User: The target is thiamine kinase from Budviciaceae.

Target sequence: MFNASSELESLIARSVPGCLPEQLSLTPLTGLTGTSWRIDLHHQPRWLAKPRLASQDILGIYRHQEYRTLRRISGAGISPQPVLLTDRWMISSWIEGQILGDRFSHDCGLDGIANSLVRLHRLPPNGFSLNLKQRFERYLHGIDKRRLSPRWLALHQRYLNSSLPRHLKLAPAHLDLHGDNAVLCSNSLMFIDWEYSSDADIAFELAMLFCGNRWNKGLETDLLQRYINAGGYSDGEKLRHQIDNWKPYVEYLILLWFETRWQQTKNQQYLIDCQPIRIGYGI

Starting minibinder: MSEIKVKNAEEYLDVFTDIYWGDLSDKTKGKLIKILYKQDKKYSYELFSRFSASVLKVFLELFEQFEGFDELNKELKELIEEAKEREAQ

Structure prediction before any mutation:
């Protein structure tokens, strides 16, 4: 990114009263969808700047939607605060705390996830509903066509033709929760990186959590029990059944995302990570 | 393969995919697909007519790289127009 640091310094200096460029320090952060920047003021982390790139469109990443989502949920105490949106950058507050990493699936992680998800899912929808079939179409066109096959395209069409489960409860959803997107702050688990967020069925979010992290049935049951106990939903059996109904769609979405990322980056790890899913479909 | 009779569109898809992904030269794949298509045009139509215009365009992009797919690709272009008409309703 040529001169990104100079551009960001000027942008912040113009936008924050009394801020001088020499007071800022910028640290590049390597990301899956472009280079982000941590911005320190007086050597203290203050902001995160995410670039707006054309390559993000195929992934369904729209910074204006992410920015509006952050505005709508900012009072729930589980997310960064939005700061500034320009044609080239989305800027939000920096979340200071311990990234959970492997602790995401431990007792303290599971409690934090359940409590913060209940707080999120109690908010009214933001107005940016997930269009799952449209996302399937978008990803398919981003995949390396040499990897597609007639059997795969037939599978794809079956998903397009299927009737999606009716929502149990539509709510704001993060849709990309994992250990690197969860930051432990005092008594609260904060979720970061809301670029895939939209309004979705709460059961779809839970299916995404379970499948995306490859959790076994024991972990799924444990998290679901904590979620229900925290007041996330009143009918645990109905919620469990709905999660199961969403899992095939979630698995296919995950496959398409990994294949799209492989096409964009040529990083073989994406193909390795989705191989079990392909084997399960026989594609 | 010229002697194998498929029983329905699902078997047609299975045989088609086995040829397409087989460890065969592009020339051999084209020859086998031409034979399969000519032998079972009914099942080819049943299989491909159920796809959306968007997915049919992906099939066409894949198959235009091969010799021997010309007759199938002509059918796919017709099916794309039929699918567009259905989807506009």
């Amino acid at each position: 990114m040529f001169n990104a640091s100079s551009e960001l310094e000027s942008l912040i200096a113009r936008s924050v009263p009394g801020c001088l460029p020499e007071q800022l320090s910028l640290t590049p952060l390597t990301g899956l969808t472009g280079t982000s920047w941590r911005i320190d003021l007086h050597h203290q982390p203050r902001w995160l700047a995410k670039p707006r790139l054309a390559s993000q469109d195929i992934l369904g990443i729209y910074r204006h939607q992410e920015y509006r989502t952050l505005r709508r949920i900012s009072g729930a105490g589980i997310s960064p605060q939005p700061v500034l949106l320009t044609d080239r950058w989305m800027i939000s507050s920096w979340i200071e705390g311990q990234i959970l990493g492997d602790r995401f699936s431990h007792d303290c992680g599971l409690d934090g996830i359940a409590n913060s998800l209940v707080r999120l899912h109690r908010l009214p929808p933001n107005g940016f509903s997930l269009n799952l079939k449209q996302r399937f179409e978008r990803y398919l066109h981003g995949i390396d066509k040499r990897r597609l096959s007639p059997r795969w395209l037939a599978l794809h069409q079956r998903y397009l033709n299927s009737s999606l489960p009716r929502h149990l409860k539509l709510a704001p959803a993060h849709l990309d929760l994992h250990g690197d997107n969860a930051v432990l702050c005092s008594n609260s688990l904060m979720f970061i990186d809301w670029e895939y967020s939209s309004d979705a069925d709460i059961a779809f979010e839970l299916a995404m959590l379970f499948c995306g992290n490859r959790w076994n049935k024991g972990l799924e049951t444990d998290l679901l029990q904590r979620y229900i106990n925290a007041g996330g939903y009143s009918d645990g059996e109905k919620l469990r059944h709905q999660i199961d109904n969403w899992k095939p769609y979630v698995e296919y979405l995950i496959l398409l995302w990994f294949e799209t990322r492989w096409q964009q980056t040529k990083n073989q790890q994406y193909l390795i990570d989705c191989q079990p899913i392909r084997i399960g479909y026989g594609i | 393969m010229s002697e194998i009779k498929v029983k329905n569109a699902e078997e047609y898809l299975d045989v088609f995919t086995d040829i397409y992904w087989g460890d065969l030269s592009d020339k051999t794949k084209g020859k086998l697909i031409k034979i399969l298509y000519k032998q079972d045009k009914k099942y080819s139509y049943e299989l491909f007519s159920r796809f959306s215009a968007s997915v049919l365009k992906v099939f066409l992009e894949l198959f235009e790289q091969f010799e021997g797919f010309d007759e199938l690709n002509k059918e796919l272009k017709e099916l794309i127009e039929e699918a567009k008409e259905r989807e506009a309703q």

Advisor: Every structure and binding outcome here comes from computation, not experiment.

User: Give me a call on the binder edits T17->F/F59->L: keep, cut, or indifferent?

Advisor: Cut; predicted binding worsens greatly. In the starting binder, T17 on helix 1 hydrogen-bonds to the backbone of target R151, and F59 on helix 4 rests against target P150 and L153. Phenylalanine has no hydroxyl to make that bond, but the variant cannot be placed reliably, so neither edit can be singled out.

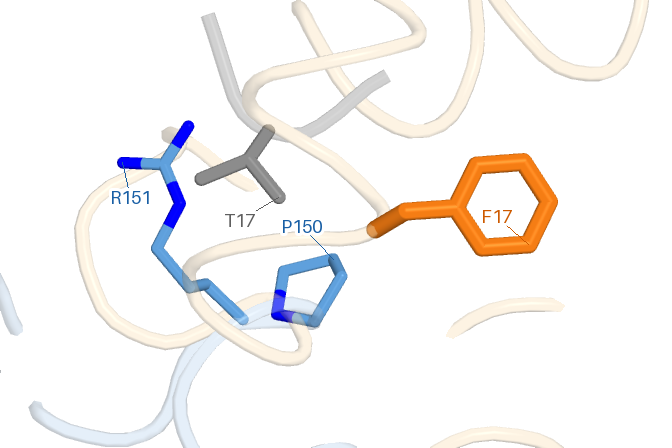
T17->F near target P150 and R151, laid onto the earlier pose, with the old side chain gray, the new one orange and target residues blue. These views use one predicted model apiece and draw its polar contacts as dashes; a bond that most other predictions lack is treated as absent in the text.

User: Will the target be bound less tightly after S52->Q/V55->H?

Advisor: Yes, less tightly, by prediction. Binder loop residue 52 trades its hydrogen bonds to target Q157 for one to E137. Binder H55 keeps valine's contact with target L153 and adds E137, L140 and H156. However, binder T17 and D18 lose target R151, so the larger side chains may nudge helix 1 out of position.

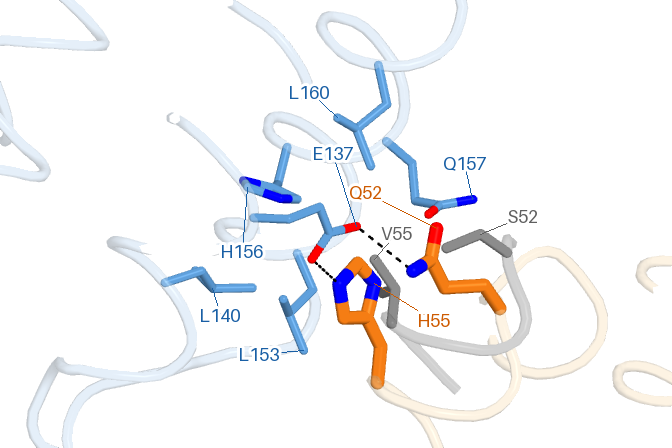
S52->Q/V55->H among target E137, L140, L153, H156 and Q157.

User: Is it true, as my colleague thinks, that S52->L/L62->S binds more poorly than the best design so far?

Advisor: Yes, predicted binding is far poorer, with no dependable bound arrangement. Leucine cannot reproduce the side-chain hydrogen bond from binder S52 to target Q157, and serine is probably too small and polar to replace binder L62 against target K145 and L148.

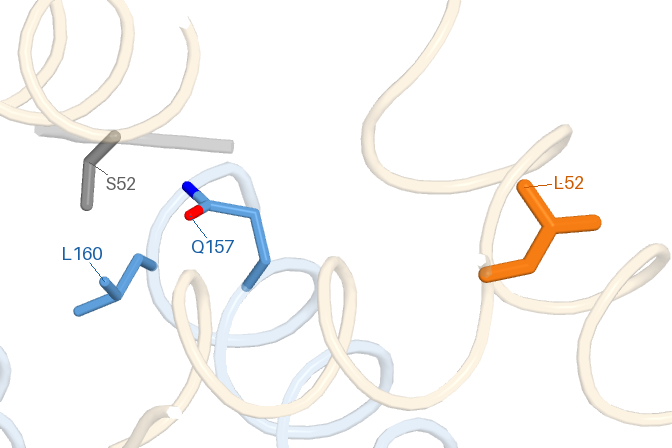
S52->L laid onto the earlier pose, beside target Q157 and L160.

User: Keep, cut, or indifferent on F51->Q/F59->V?

Advisor: Cut; modelled binding falls sharply, and the binder's placement becomes uncertain. Binder F51 lies against target A154 and Q157, while F59 covers target P150 and L153. Removing both rings may leave too little nonpolar surface against this target helix.

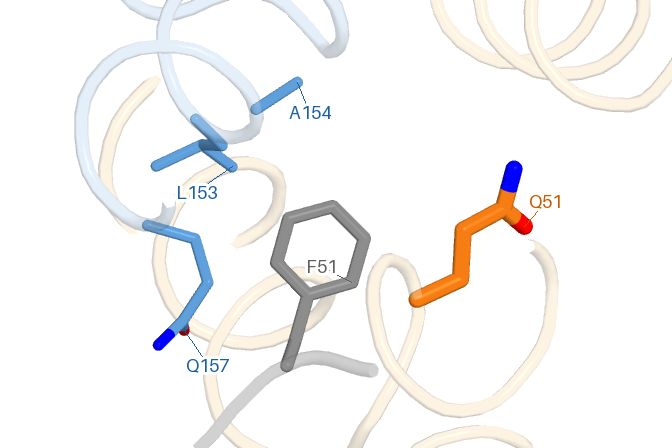
F51->Q laid onto the earlier pose, near target L153, A154 and Q157.

User: Does L13->W/D14->Q loosen the hold on the target?

Advisor: Yes, the predicted hold is much looser, with no trustworthy pose. On binder helix 1, L13 touches target P150 and D14 forms a salt bridge with target R151. Tryptophan may crowd the proline, and neutral glutamine gives up the charge pairing.

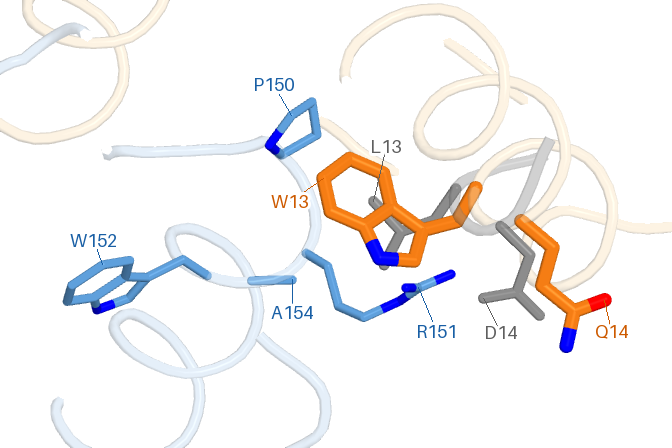
L13->W/D14->Q laid onto the earlier pose, by target P150, R151, W152 and A154.

User: My colleague expects R50->L/V58->F to bind more poorly. Do you agree?

Advisor: Yes, computed binding is far weaker, and the complex is uncertain. Binder R50, on helix 3, only grazes target Q157 and N161, whereas V58 on helix 4 sits against target L153. A ring may not fit where valine does, though losing the arginine could also matter.

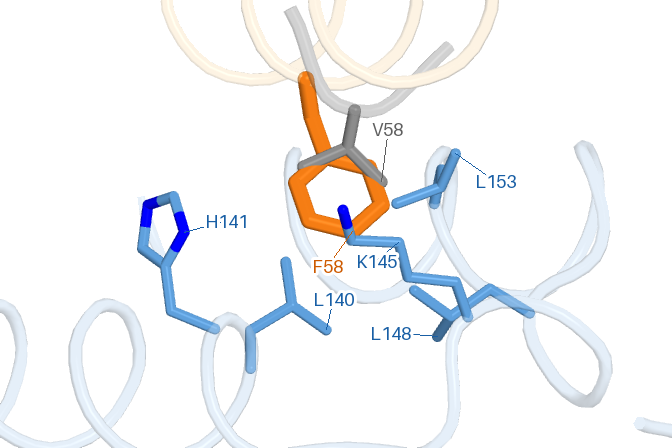
V58->F among target L140, H141, K145, L148 and L153.

User: What is your call on L13->W/V58->M?

Advisor: Cut; predicted binding worsens greatly, leaving no reliable pose. Both edits enlarge side chains that already meet the target, at P150 and L153 respectively. Crowding is a plausible reading, consistent with the earlier trials at these positions, although neither edit is tested alone.

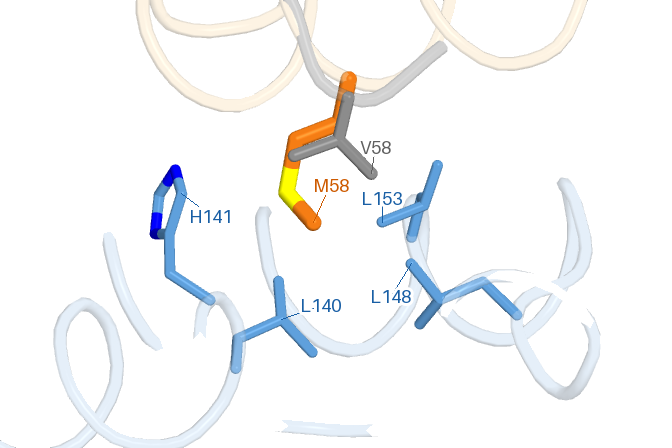
V58->M near target L140, H141, L148 and L153.

User: Will the target be bound less tightly after D40->N/L62->M?

Advisor: No, much more tightly in the prediction, and this replaces the start as the best design so far. Binder M62 keeps leucine's contacts with target K145 and L148 and also reaches S149 and L153. Binder V58 gains target L140, while S52 loses its side-chain bond to target Q157. Flexible, nonpolar methionine probably follows this surface better. Binder loop position 40 makes no lasting target contact, but its contribution cannot be separated.

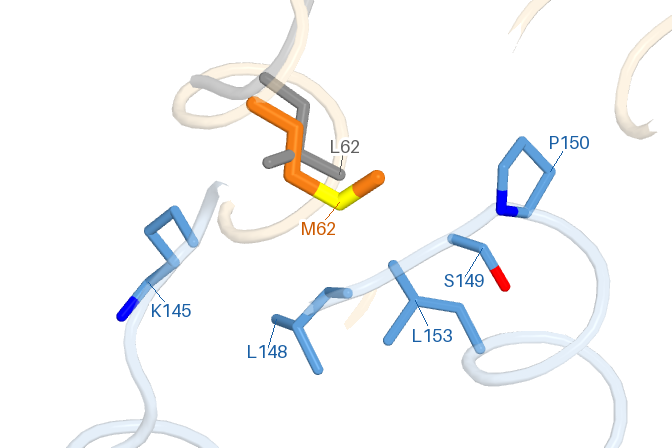
L62->M with target K145, L148, S149, P150 and L153.

User: Is my colleague right that L13->G/D14->L binds more poorly than this new design?

Advisor: Yes, far more poorly by computation, with no convincing placement. Glycine removes the side chain that binder L13 sets against target P150 and A154, and may destabilize helix 1. Leucine at binder position 14 cannot form the salt bridge to target R151.

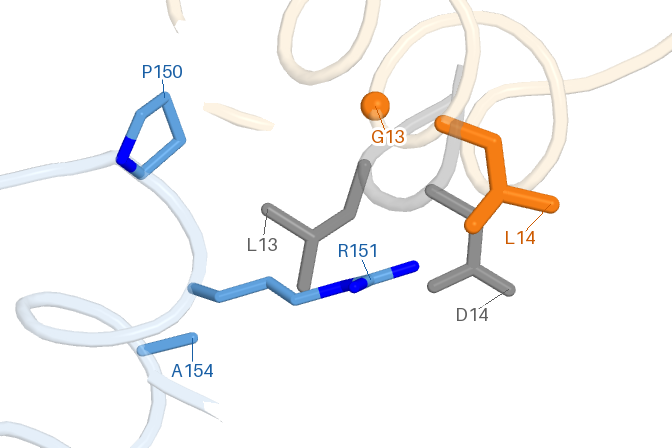
L13->G/D14->L beside target P150, R151 and A154.

User: Give me a call on F16->L/F69->L: keep, cut, or indifferent?

Advisor: Keep; predicted binding improves, making this the best design so far. Binder L16 touches target P150 as phenylalanine did, and binder loop position 69 has no steady target contact either way. Binder T17 and M62 now also meet that proline, and binder Y20 hydrogen-bonds to the backbone of target K145. The smaller leucines may let their neighbours settle closer.

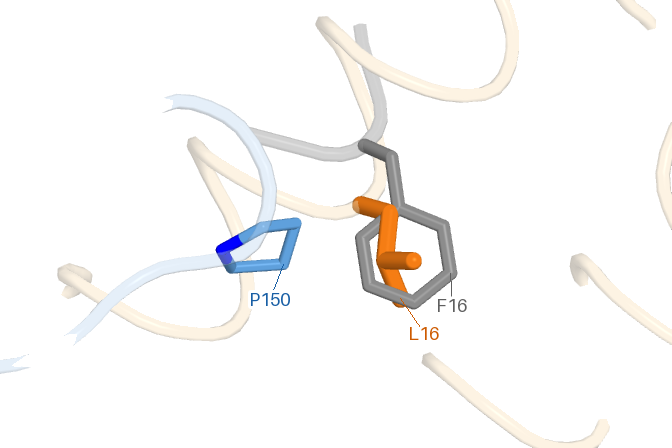
F16->L next to target P150.

User: Will Y20->K/M62->K weaken binding?

Advisor: Yes, it is expected to weaken. Binder K20 retains target P150 but loses tyrosine's contact with S149 and its bond to the K145 backbone. Binder K62 bonds to the backbones of target K145 and L148, yet gives up methionine's broad packing. Polar bonds apparently do not repay the lost nonpolar contact, and added positive charge may be unwelcome near target K145 and R146.

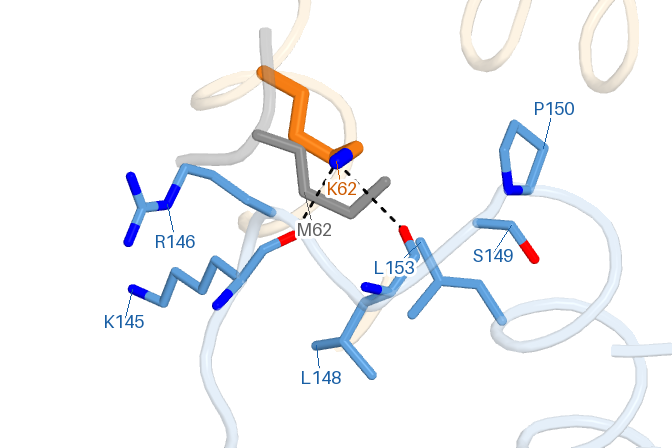
M62->K among target K145, R146, L148, P150 and L153.

User: My colleague thinks W21->T/F59->L binds more poorly than the best design so far. Is that true?

Advisor: No, predicted binding is comparable, and the edits are not carried forward. Binder W21 lies against target S149 and I283, whereas threonine merely brushes S149. Binder L59 keeps target L153 but loses P150. This tolerance points toward T17->F as the trouble in the first trial, although the surrounding design has since changed.

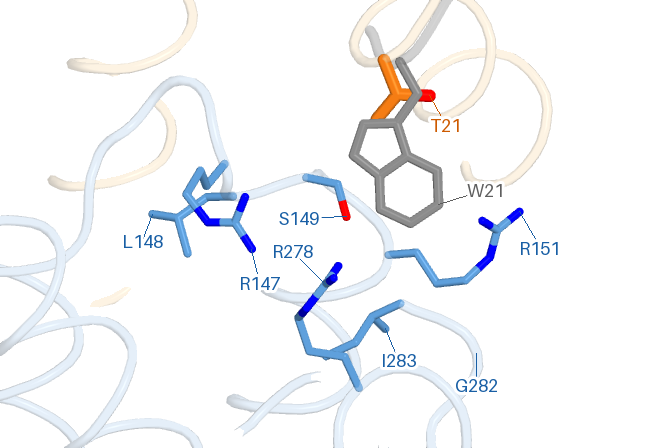
W21->T near target S149, R151, R278 and I283.

User: Keep, cut, or indifferent on Q65->I/K74->S?

Advisor: Indifferent; modelled binding is flat, so neither edit is retained. Binder Q65 on helix 4 hydrogen-bonds to target R146, while isoleucine leans against both K145 and R146, perhaps offsetting the lost bond. Binder position 74 makes no lasting target contact.

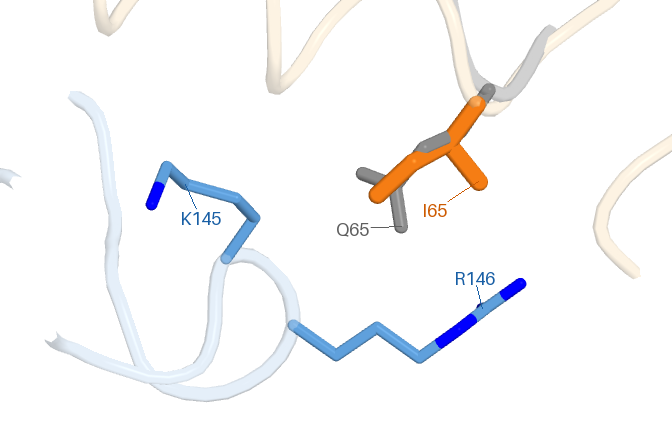
Q65->I beside target K145 and R146.

User: Will the target be bound less tightly after N73->K/E78->K?

Advisor: No, about equally tightly by prediction, and the best design so far stands. Both positions lie on binder helix 5 without steady target contacts, which probably explains why the charge change matters little.

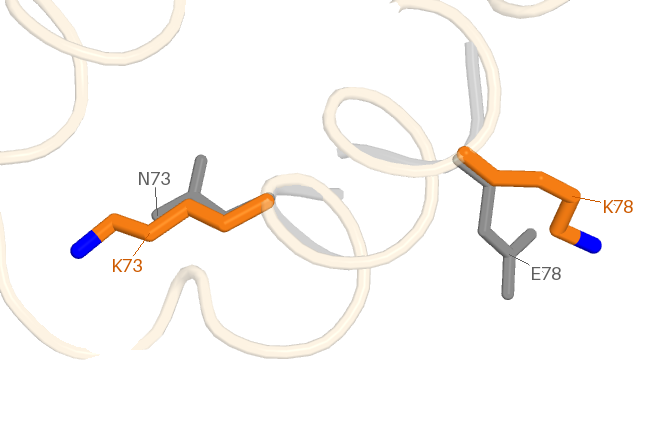
N73->K/E78->K, with no target residue close enough to be drawn.

User: Does F59->A/F63->A bind more poorly, as my colleague suspects?

Advisor: No, computed binding is comparable, and the edits are left behind. Binder A59 loses target P150 and only skims L153, while binder position 63 has no steady target contact. Binder Y20 also loses target K145 and S149. Binder W21 and F51 gain target R151 and L153 respectively, but the contacts do not fully explain the tolerance.

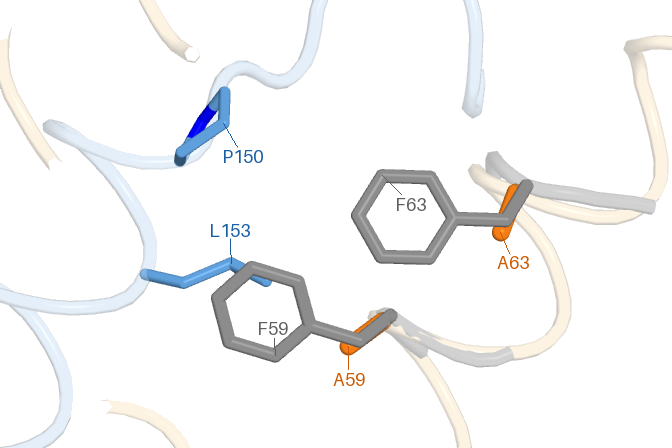
F59->A/F63->A with target P150 and L153.

User: What is your call on V55->S/F59->M?

Advisor: Cut; predicted binding worsens. Binder M59 preserves the contacts with target P150 and L153, but S55 exchanges valine's packing against target L153 for a hydrogen bond to Q157. Since position 59 tolerates leucine and alanine in this design, losing the nonpolar valine is the likelier cause.

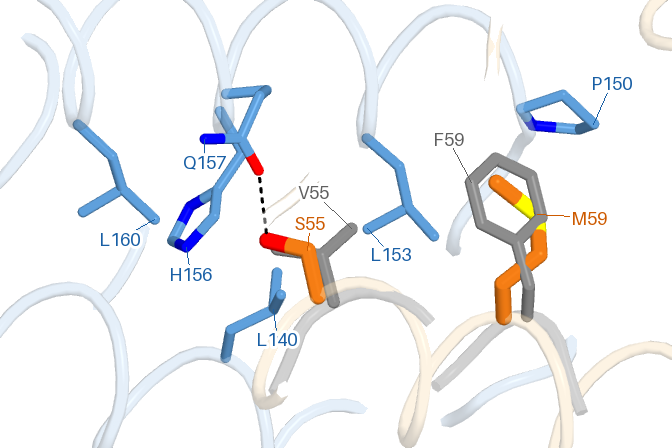
V55->S/F59->M among target L140, P150, L153, H156 and Q157.

User: Will K38->T/E75->F make binding less tight?

Advisor: No, predicted binding is about the same, and the edits are not adopted. Neither binder position, on helices 2 and 5 respectively, steadily touches the target before or after.

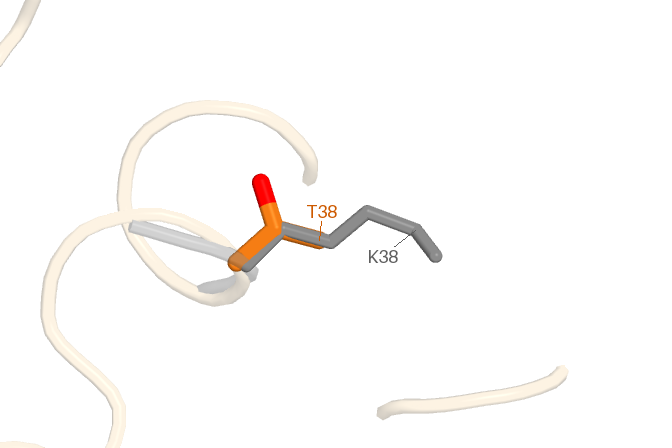
K38->T, with no target residue near enough to be shown.

User: Which design is best overall, and what does this target want from a binder?

Advisor: The best carries F16->L/D40->N/L62->M/F69->L and is predicted to bind far better than the start.

Its sequence: MSEIKVKNAEEYLDVLTDIYWGDLSDKTKGKLIKILYKQNKKYSYELFSRFSASVLKVFLEMFEQFEGLDELNKELKELIEEAKEREAQ

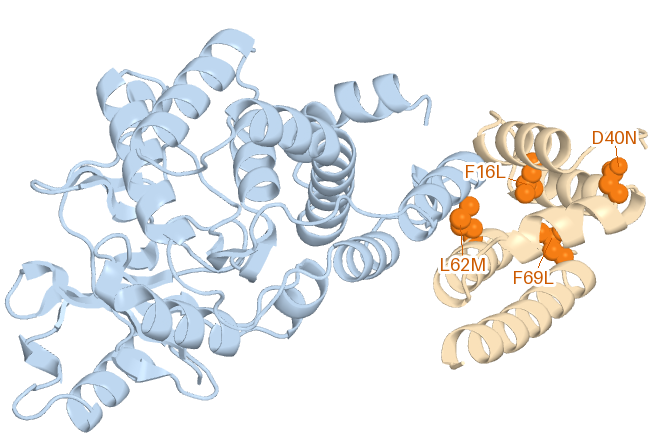
The whole final complex, with the target pale blue, the binder pale orange and side chains that differ from the start as orange spheres.

The predictions favor moderately sized nonpolar side chains on binder helices 1 and 4, gathered around target P150 and L153. Binder L13 and L16 meet the proline, V55 and V58 meet the leucine, and flexible M62 spans both. Binder F51 extends the packing to target A154 and Q157.

Around that patch, the favored design has polar partners: binder D14 and T17 for target R151, binder Y20 and E61 for target K145, binder S52 for target Q157, and binder S54 for target H141. Binder positions 21, 59 and 65, and those tried on helix 5, appear more forgiving.

Because the edits come in pairs, advice on single positions is inference. The predictions disfavor extra bulk at binder positions 13, 17, 52 and 58, glycine at 13, loss of the acid at 14, lysine at 20, and polar or charged replacements at 51, 55 and 62, even where these offer new hydrogen bonds.